The target is a type II toxin-antitoxin system RelE/ParE family toxin from Brevundimonas.

Target sequence: MILRLSEQAQRDVNAQIDWLAEHSPRSAEEALEEIFRVFDLLEELPYLGIITERGWREKGVDFGRDGYVVCYVVRASDILVVRFFHARQDRS

Starting minibinder sequence: MEEKIREFLETLSLEELEELEDAMPYVFRDLFRAYRALVRELKEAEGEISEEEARAIRSEAFRIGKGALNTIQFLFEEIRRKKAQ

Here is the predicted structure of the unmutated complex.
Amino acid sequence: MILRLSEQAQRDVNAQIDWLAEHSPRSAEEALEEIFRVFDLLEELPYLGIITERGWREKGVDFGRDGYVVCYVVRASDILVVRFFHARQDRS
Amino acid sequence: MEEKIREFLETLSLEELEELEDAMPYVFRDLFRAYRALVRELKEAEGEISEEEARAIRSEAFRIGKGALNTIQFLFEEIRRKKAQ
Repeated sequence: MILRLSEQAQRDVNAQIDWLAEHSPRSAEEALEEIFRVFDLLEELPYLGIITERGWREKGVDFGRDGYVVCYVVRASDILVVRFFHARQDRS
Repeated sequence: MEEKIREFLETLSLEELEELEDAMPYVFRDLFRAYRALVRELKEAEGEISEEEARAIRSEAFRIGKGALNTIQFLFEEIRRKKAQ
């Protein structure tokens, strides 16, 4: 199943990667690798993420210093990533 | 390379940009899979190449992956610009 990024999700990912690149280029490289791994995993297993009250699914990206959350919906023939958050910000 | 991508997108009509937007996810799927395959090959070669060689290859892969994300951004921006005209 093909994965698409919304405009906002693409901005979200770019912002996180740009921030990492300014502080640690090595971390930015590692984070991007892990993000792409999770995207490829979701293309094969679209329902892996946990459904939330908002009706979208969330899948964690495990990354040593910082974790992320991929927020997405499964549509008839594709996956749409709607947001991408730094996991620390969204914990309560 | 990003400057050339921006220049190319500016030459396209809104209809052409929207067609490209529909096709882009398939291009990125192939790029993401190629990126991951390269990383896998680096892991298999661990100990056979220097850390400096591995870093250079990983840095190049990062530039390609980041370039793909930037292309999506440029595409969305150009579509918005043309709709505002």

Every structure and binding outcome here is a computed prediction, not a laboratory measurement.

Q: Would the binder's Y35K/L69Y mutant be a stronger or a weaker candidate than the starting design?

A: Far weaker, the prediction says. In the starting binder, Tyr35 on helix 2 rests against the target's Glu33 and Phe36 and hydrogen-bonds to the backbone of its Glu29. On helix 3, Leu69 makes a backbone hydrogen bond with target Gln10. The mutant cannot be placed reliably on the target, so its contacts cannot tell us which swap hurts. The starting design remains the current lead.

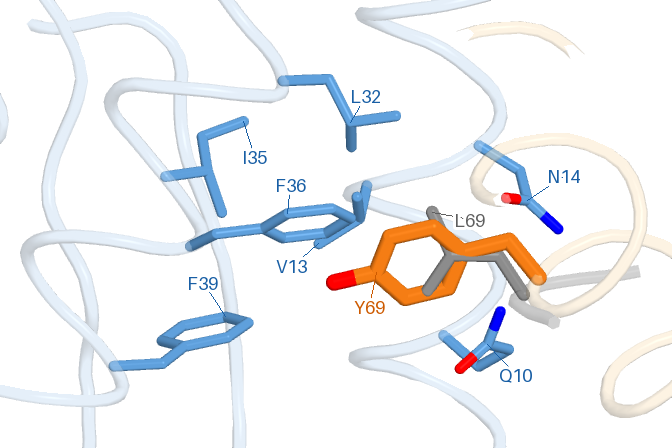
L69Y near target Gln10, Val13, Leu32 and Phe36, with the old side chain in gray, the new one in orange and target residues in blue. Here and below, any dashes link polar atoms that lie close in one sampled model; only those that persist from model to model count as bonds in the text.

Q: Would F62L with K66N disrupt binding?

A: Yes, predicted binding falls sharply. On binder helix 3, Phe62 lies across the target's Ile17, Ala28, Glu29 and Leu32, whereas Leu62 meets only Pro25 and Ala28. Binder Lys66 leans on target Ile17, hydrogen-bonds to Asn14 and forms a salt bridge with Asp18, while the shorter, neutral Asn66 only grazes that surface. Losing the ring, the charge or both could explain the drop.

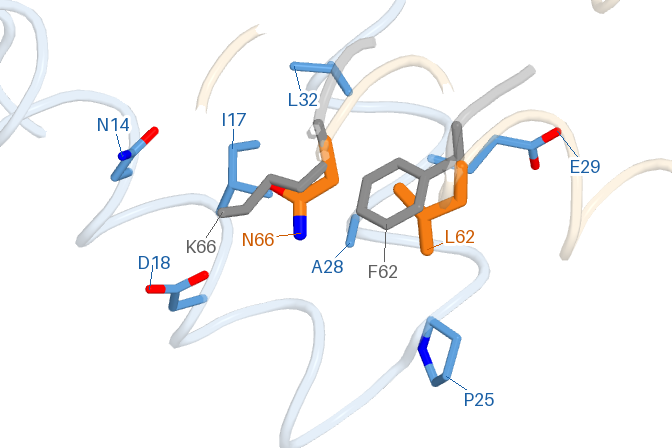
F62L and K66N beside target Asn14, Ile17, Asp18, Pro25, Ala28 and Leu32.

Q: True or false: the D22L/F76L mutant and the current lead bind about equally?

A: True, as modelled. Binder Asp22 only brushes target Arg4, and Phe76, late in helix 3, sits against target Ser6 and Glu7. Neither leucine finds a lasting partner. Elsewhere, binder Phe28 settles onto target Phe36 and Phe39, which may offset the losses. Neither swap is kept.

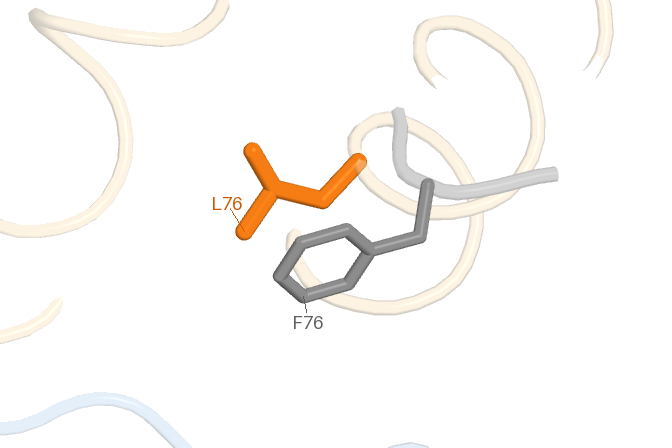
F76L, with the old binder laid onto the new pose and no target residue near enough to draw.

Q: Does E21D with N70K improve, impair or maintain binding?

A: It likely maintains predicted binding. Either acid at binder position 21 only skims target Arg4. On helix 3, Lys70 gains a salt bridge with target Asp18 that Asn70 lacked, but binder Lys66 loses its hydrogen bond to target Asn14. The gains and losses may cancel, and the current lead stays.

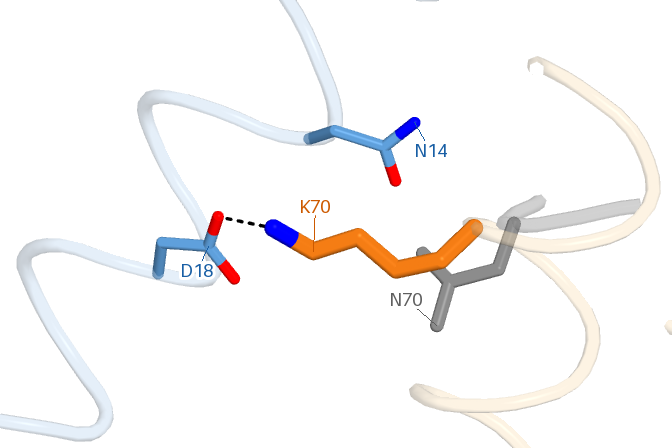
N70K beside target Asn14 and Asp18.

Q: Would F32I with F62R make a stronger or a weaker candidate?

A: A much weaker one, by prediction. In the current lead, Phe32 on helix 2 touches the target's Phe36 and Phe39, and binder Phe62 covers the patch around target Ile17 and Leu32. A charged arginine may suit that greasy patch poorly, but the mutant has no trustworthy bound structure, and neither swap can be singled out.

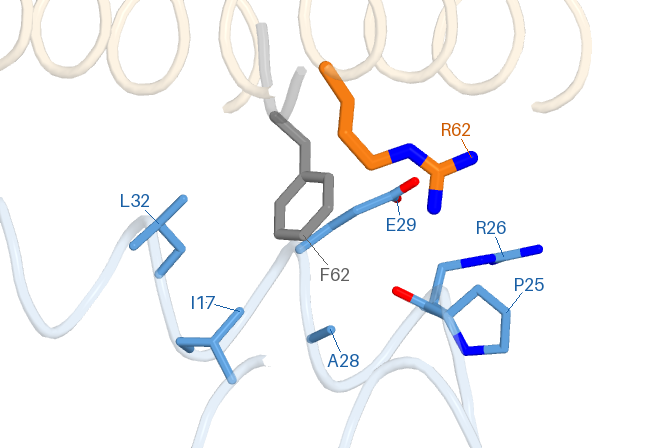
F62R, laid onto the earlier design's pose, near target Ile17, Ala28, Glu29 and Leu32.

Q: Would P25V with F32R disrupt binding?

A: No, predicted binding improves greatly. Binder Arg32 keeps the old ring's contacts with target Phe36 and Phe39 and adds salt bridges to Asp40 and Glu43. Arginine seems well matched here, with a long stem for the aromatic rings and a positive tip for the acids beside them.

Binder Val25 touches target Ile2 and Arg4 just as proline did, though removing a proline may steady helix 2. The two swaps arrive together, so the credit cannot be divided. This mutant becomes the current lead.

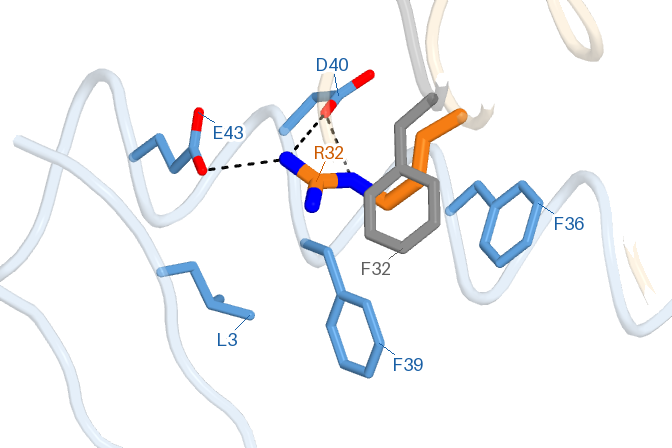
F32R among target Leu3, Phe36, Phe39, Asp40 and Glu43.

Q: True or false: the R33K/Q73E mutant binds about as well as the current lead?

A: True, the predictions are about level. At binder position 33, lysine trades arginine's salt bridge with target Glu43 for one with Asp40. On helix 3, Glu73 hydrogen-bonds to target Asn14 as Gln73 did. Each new residue appears to do much the same job as the old one, and neither is carried forward.

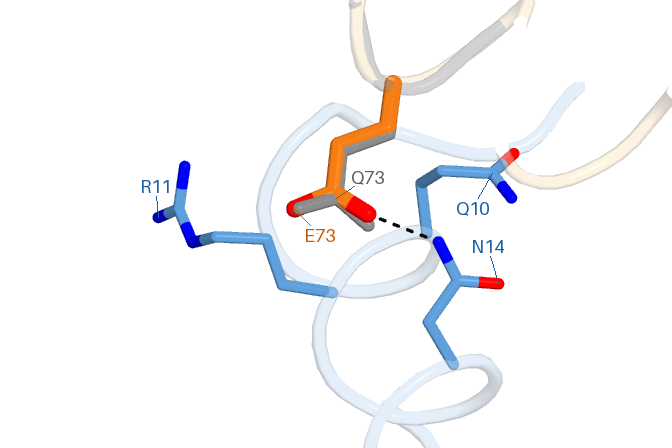
Q73E beside target Gln10, Arg11 and Asn14.

Q: Does D22N with V39F improve, impair or maintain binding?

A: It is expected to improve it. On binder helix 2, Val39 reaches only target Glu33, while the larger phenylalanine spans Glu29 as well, probably lying along their carbon stems. Binder Asn22 holds target Arg4 by a hydrogen bond in place of Asp22's salt bridge. Broader packing is a plausible reason for the gain, though neither swap is tested alone. Both join the current lead.

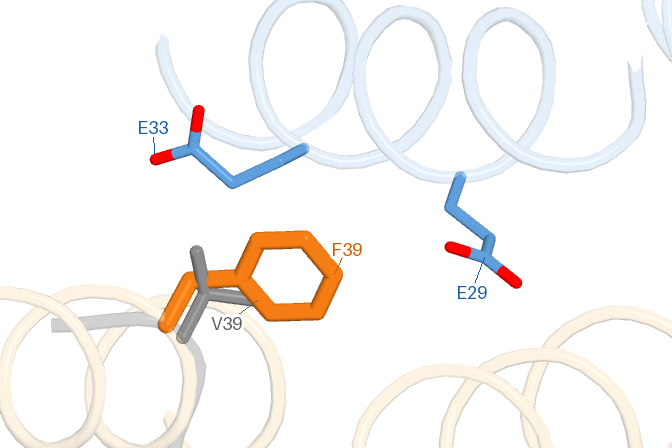
V39F beside target Glu29 and Glu33.

Q: Would the Y26L/S59H/L69Q/Q73T mutant be a stronger or a weaker candidate?

A: Far weaker, as computed. Binder position 26 still touches target Ile2, and position 59 still hardly reaches target Glu29. Binder Thr73 keeps the hydrogen bond to target Asn14 but gives up packing against Arg11. Binder Gln69 puts a polar group where leucine sat near target Leu32, which may be costly. These modest contact changes don't fully explain so large a fall.

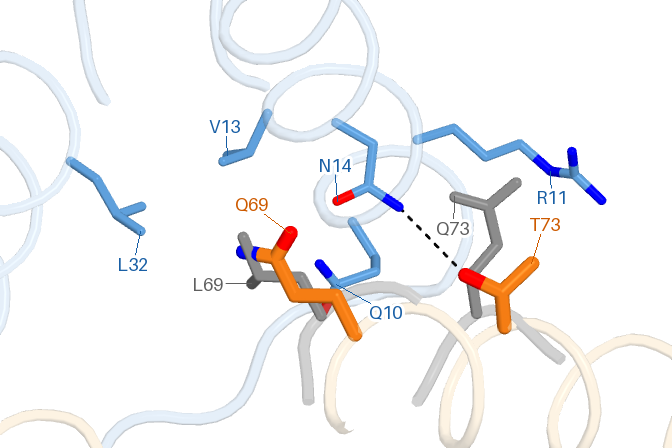
L69Q and Q73T near target Gln10, Arg11, Val13, Asn14 and Leu32.

Q: Would N22Y with R80N disrupt binding?

A: Yes, modelled binding weakens. The bulky binder Tyr22 loses Asn22's hydrogen bond to target Arg4. Near the end of helix 3, Asn80 offers target Glu7 a hydrogen bond where Arg80 made a salt bridge. It also removes a positive charge from beside target Arg11, but any relief seems too small to compensate.

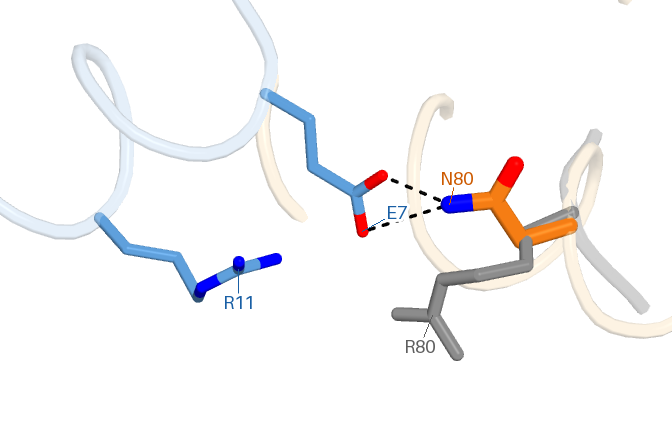
R80N beside target Glu7 and Arg11.

Q: True or false: V25L with R36E leaves binding about equal to the current lead's?

A: False, the mutant is predicted to bind worse. Binder Leu25 keeps valine's contacts with target Ile2 and Arg4, although nearby Asn22 loses its hydrogen bond. In the middle of helix 2, Glu36 still lies against target Phe36 and Arg37, but it sets a negative charge beside Asp40, where binder Arg36 had a salt bridge. That repulsion is the likelier cause.

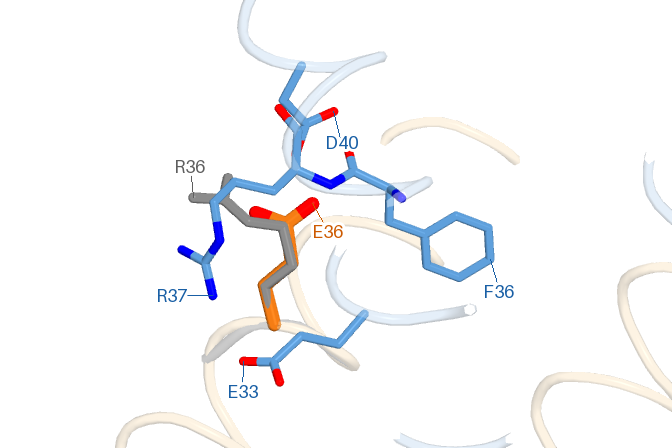
R36E among target Glu33, Phe36, Arg37 and Asp40.

Q: Does K4E with R63K improve, impair or maintain binding?

A: It maintains it, going by the prediction. Binder position 4 is on helix 1 and position 63 on helix 3, and neither has a lasting contact with the target before or after. That is probably why even a charge reversal passes unnoticed. The current lead is unchanged.

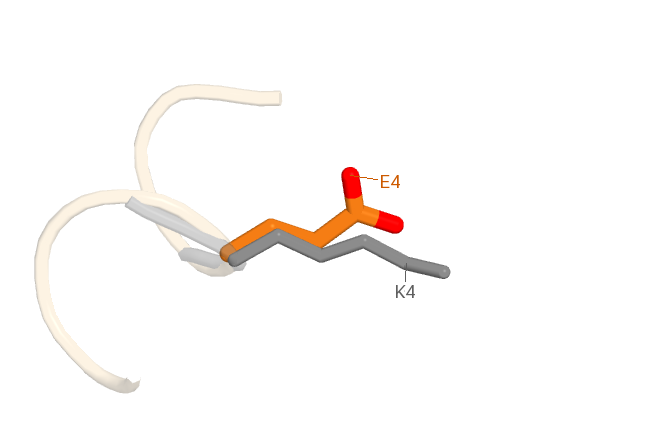
K4E, with no target residue close enough to draw.

Q: Would E41A with K43R make a stronger or a weaker candidate?

A: Neither, as computed binding looks equivalent. Both swaps are on binder helix 2, where position 41 stays clear of the target. Arg43 reaches target Glu33 for a salt bridge that Lys43 did not make, yet no benefit shows, perhaps because water competes for both charges. The mutant is set aside.

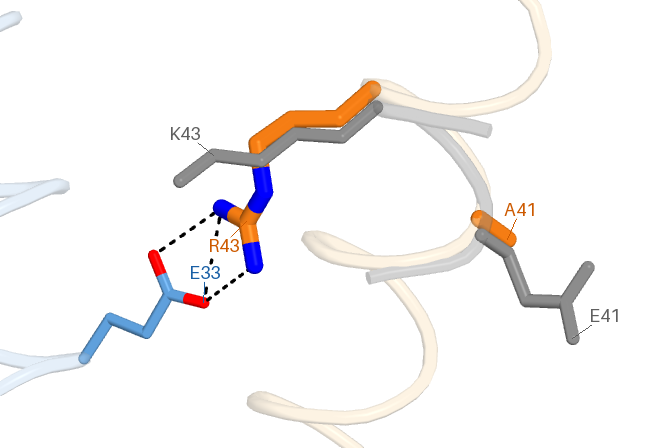
K43R and E41A, shown with target Glu33.

Q: Would L69V with I72Y disrupt binding?

A: Yes, severely, according to the prediction. On binder helix 3, Ile72 rests against target Gln10, but Tyr72 has no stable contact, and binder Phe76 loses its hold on Gln10 too. Val69 actually touches more than leucine did, meeting target Val13 and Phe36, so the contacts explain the result only in part. Valine's poorer fit to helices or tyrosine's bulk may unsettle this stretch.

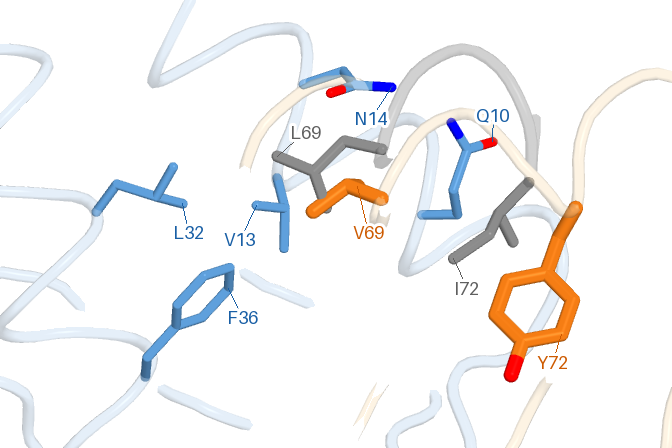
L69V and I72Y near target Gln10, Val13, Asn14, Leu32 and Phe36.

Q: True or false: the F28L/K43R/G65A/F74L mutant and the current lead bind about equally?

A: False, the mutant is predicted to bind better. Binder Arg43 again pairs with target Glu33, and Ala65 lightly touches target Leu32, which glycine did not reach. Binder Leu28 gives up the old ring's contacts with target Phe36 and Phe39, while position 74 remains off the interface.

K43R brought no gain alongside E41A, so it is unlikely to be the whole story. Alanine in place of glycine may stiffen helix 3, but the contacts don't settle the cause. All four swaps enter the current lead.

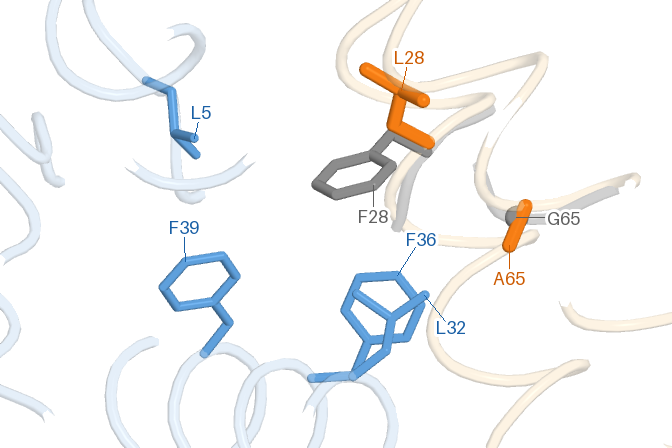
F28L and G65A near target Leu5, Leu32, Phe36 and Phe39.

Q: Does R29F with R33I improve, impair or maintain binding?

A: It is expected to maintain it. On binder helix 2, Phe29 lies against target Ile2 and Glu43 as Arg29 did. Ile33 loses the salt bridge to target Glu43 and only grazes Asp40. That bridge seems dispensable, perhaps because binder Arg32 already engages both acids. Neither swap is kept.

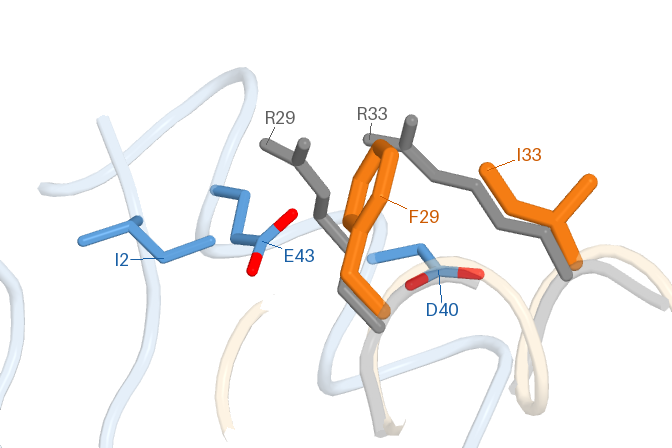
R29F and R33I beside target Ile2, Asp40 and Glu43.

The best design overall carries D22N, P25V, F28L, F32R, V39F, K43R, G65A and F74L. It is predicted to bind far better than the starting design, and its interface is modelled with confidence.

Final sequence: MEEKIREFLETLSLEELEELENAMVYVLRDLRRAYRALFRELREAEGEISEEEARAIRSEAFRIAKGALNTIQLLFEEIRRKKAQ

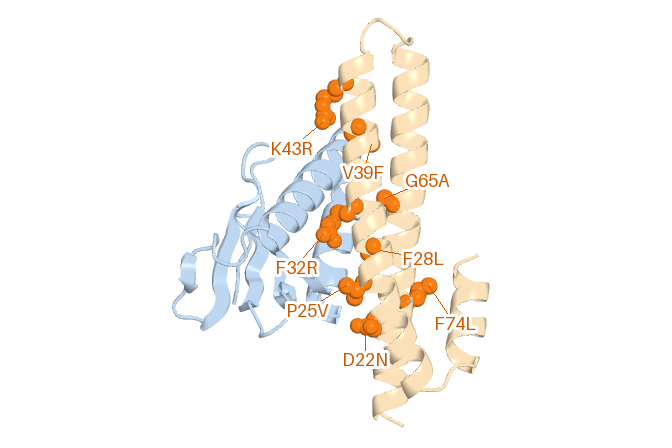
The final complex, with the target in pale blue, the binder in pale orange and side chains that differ from the start as orange spheres.

On binder helix 2, the predictions favor long, positive side chains where the target's aromatic and acidic residues meet. Arg32 and Arg36 both lie on target Phe36 and pair with Asp40, and Arg32 also reaches Glu43. Further along, the binder's aromatic Tyr35 and Phe39 cover the surface around target Glu29 and Glu33. Near the target's Ile2 and Arg4, the favored binder has a small polar residue at 22 and valine at 25. Its positions 29 and 33 appear more forgiving.

On binder helix 3, they favor a large hydrophobic ring at 62 for the target's Ile17, Ala28 and Leu32, with alanine at 65 nearby. Lys66 and Arg80 supply positive charges for target Asp18 and Glu7, and position 73 supplies a hydrogen bond to target Asn14. The binder's aliphatic Leu69 and Ile72 look worth keeping, since every mutant that replaces either fares far worse.

Because the swaps come in groups, the cautions are inferences. The predictions argue against an acid at binder position 36, against losing the rings at 35 and 62, and against shortening the basic side chains at 66 and 80 to neutral ones. They also give little reason to count on an extra salt bridge alone, and instead favor charge pairing that keeps the hydrophobic packing around it.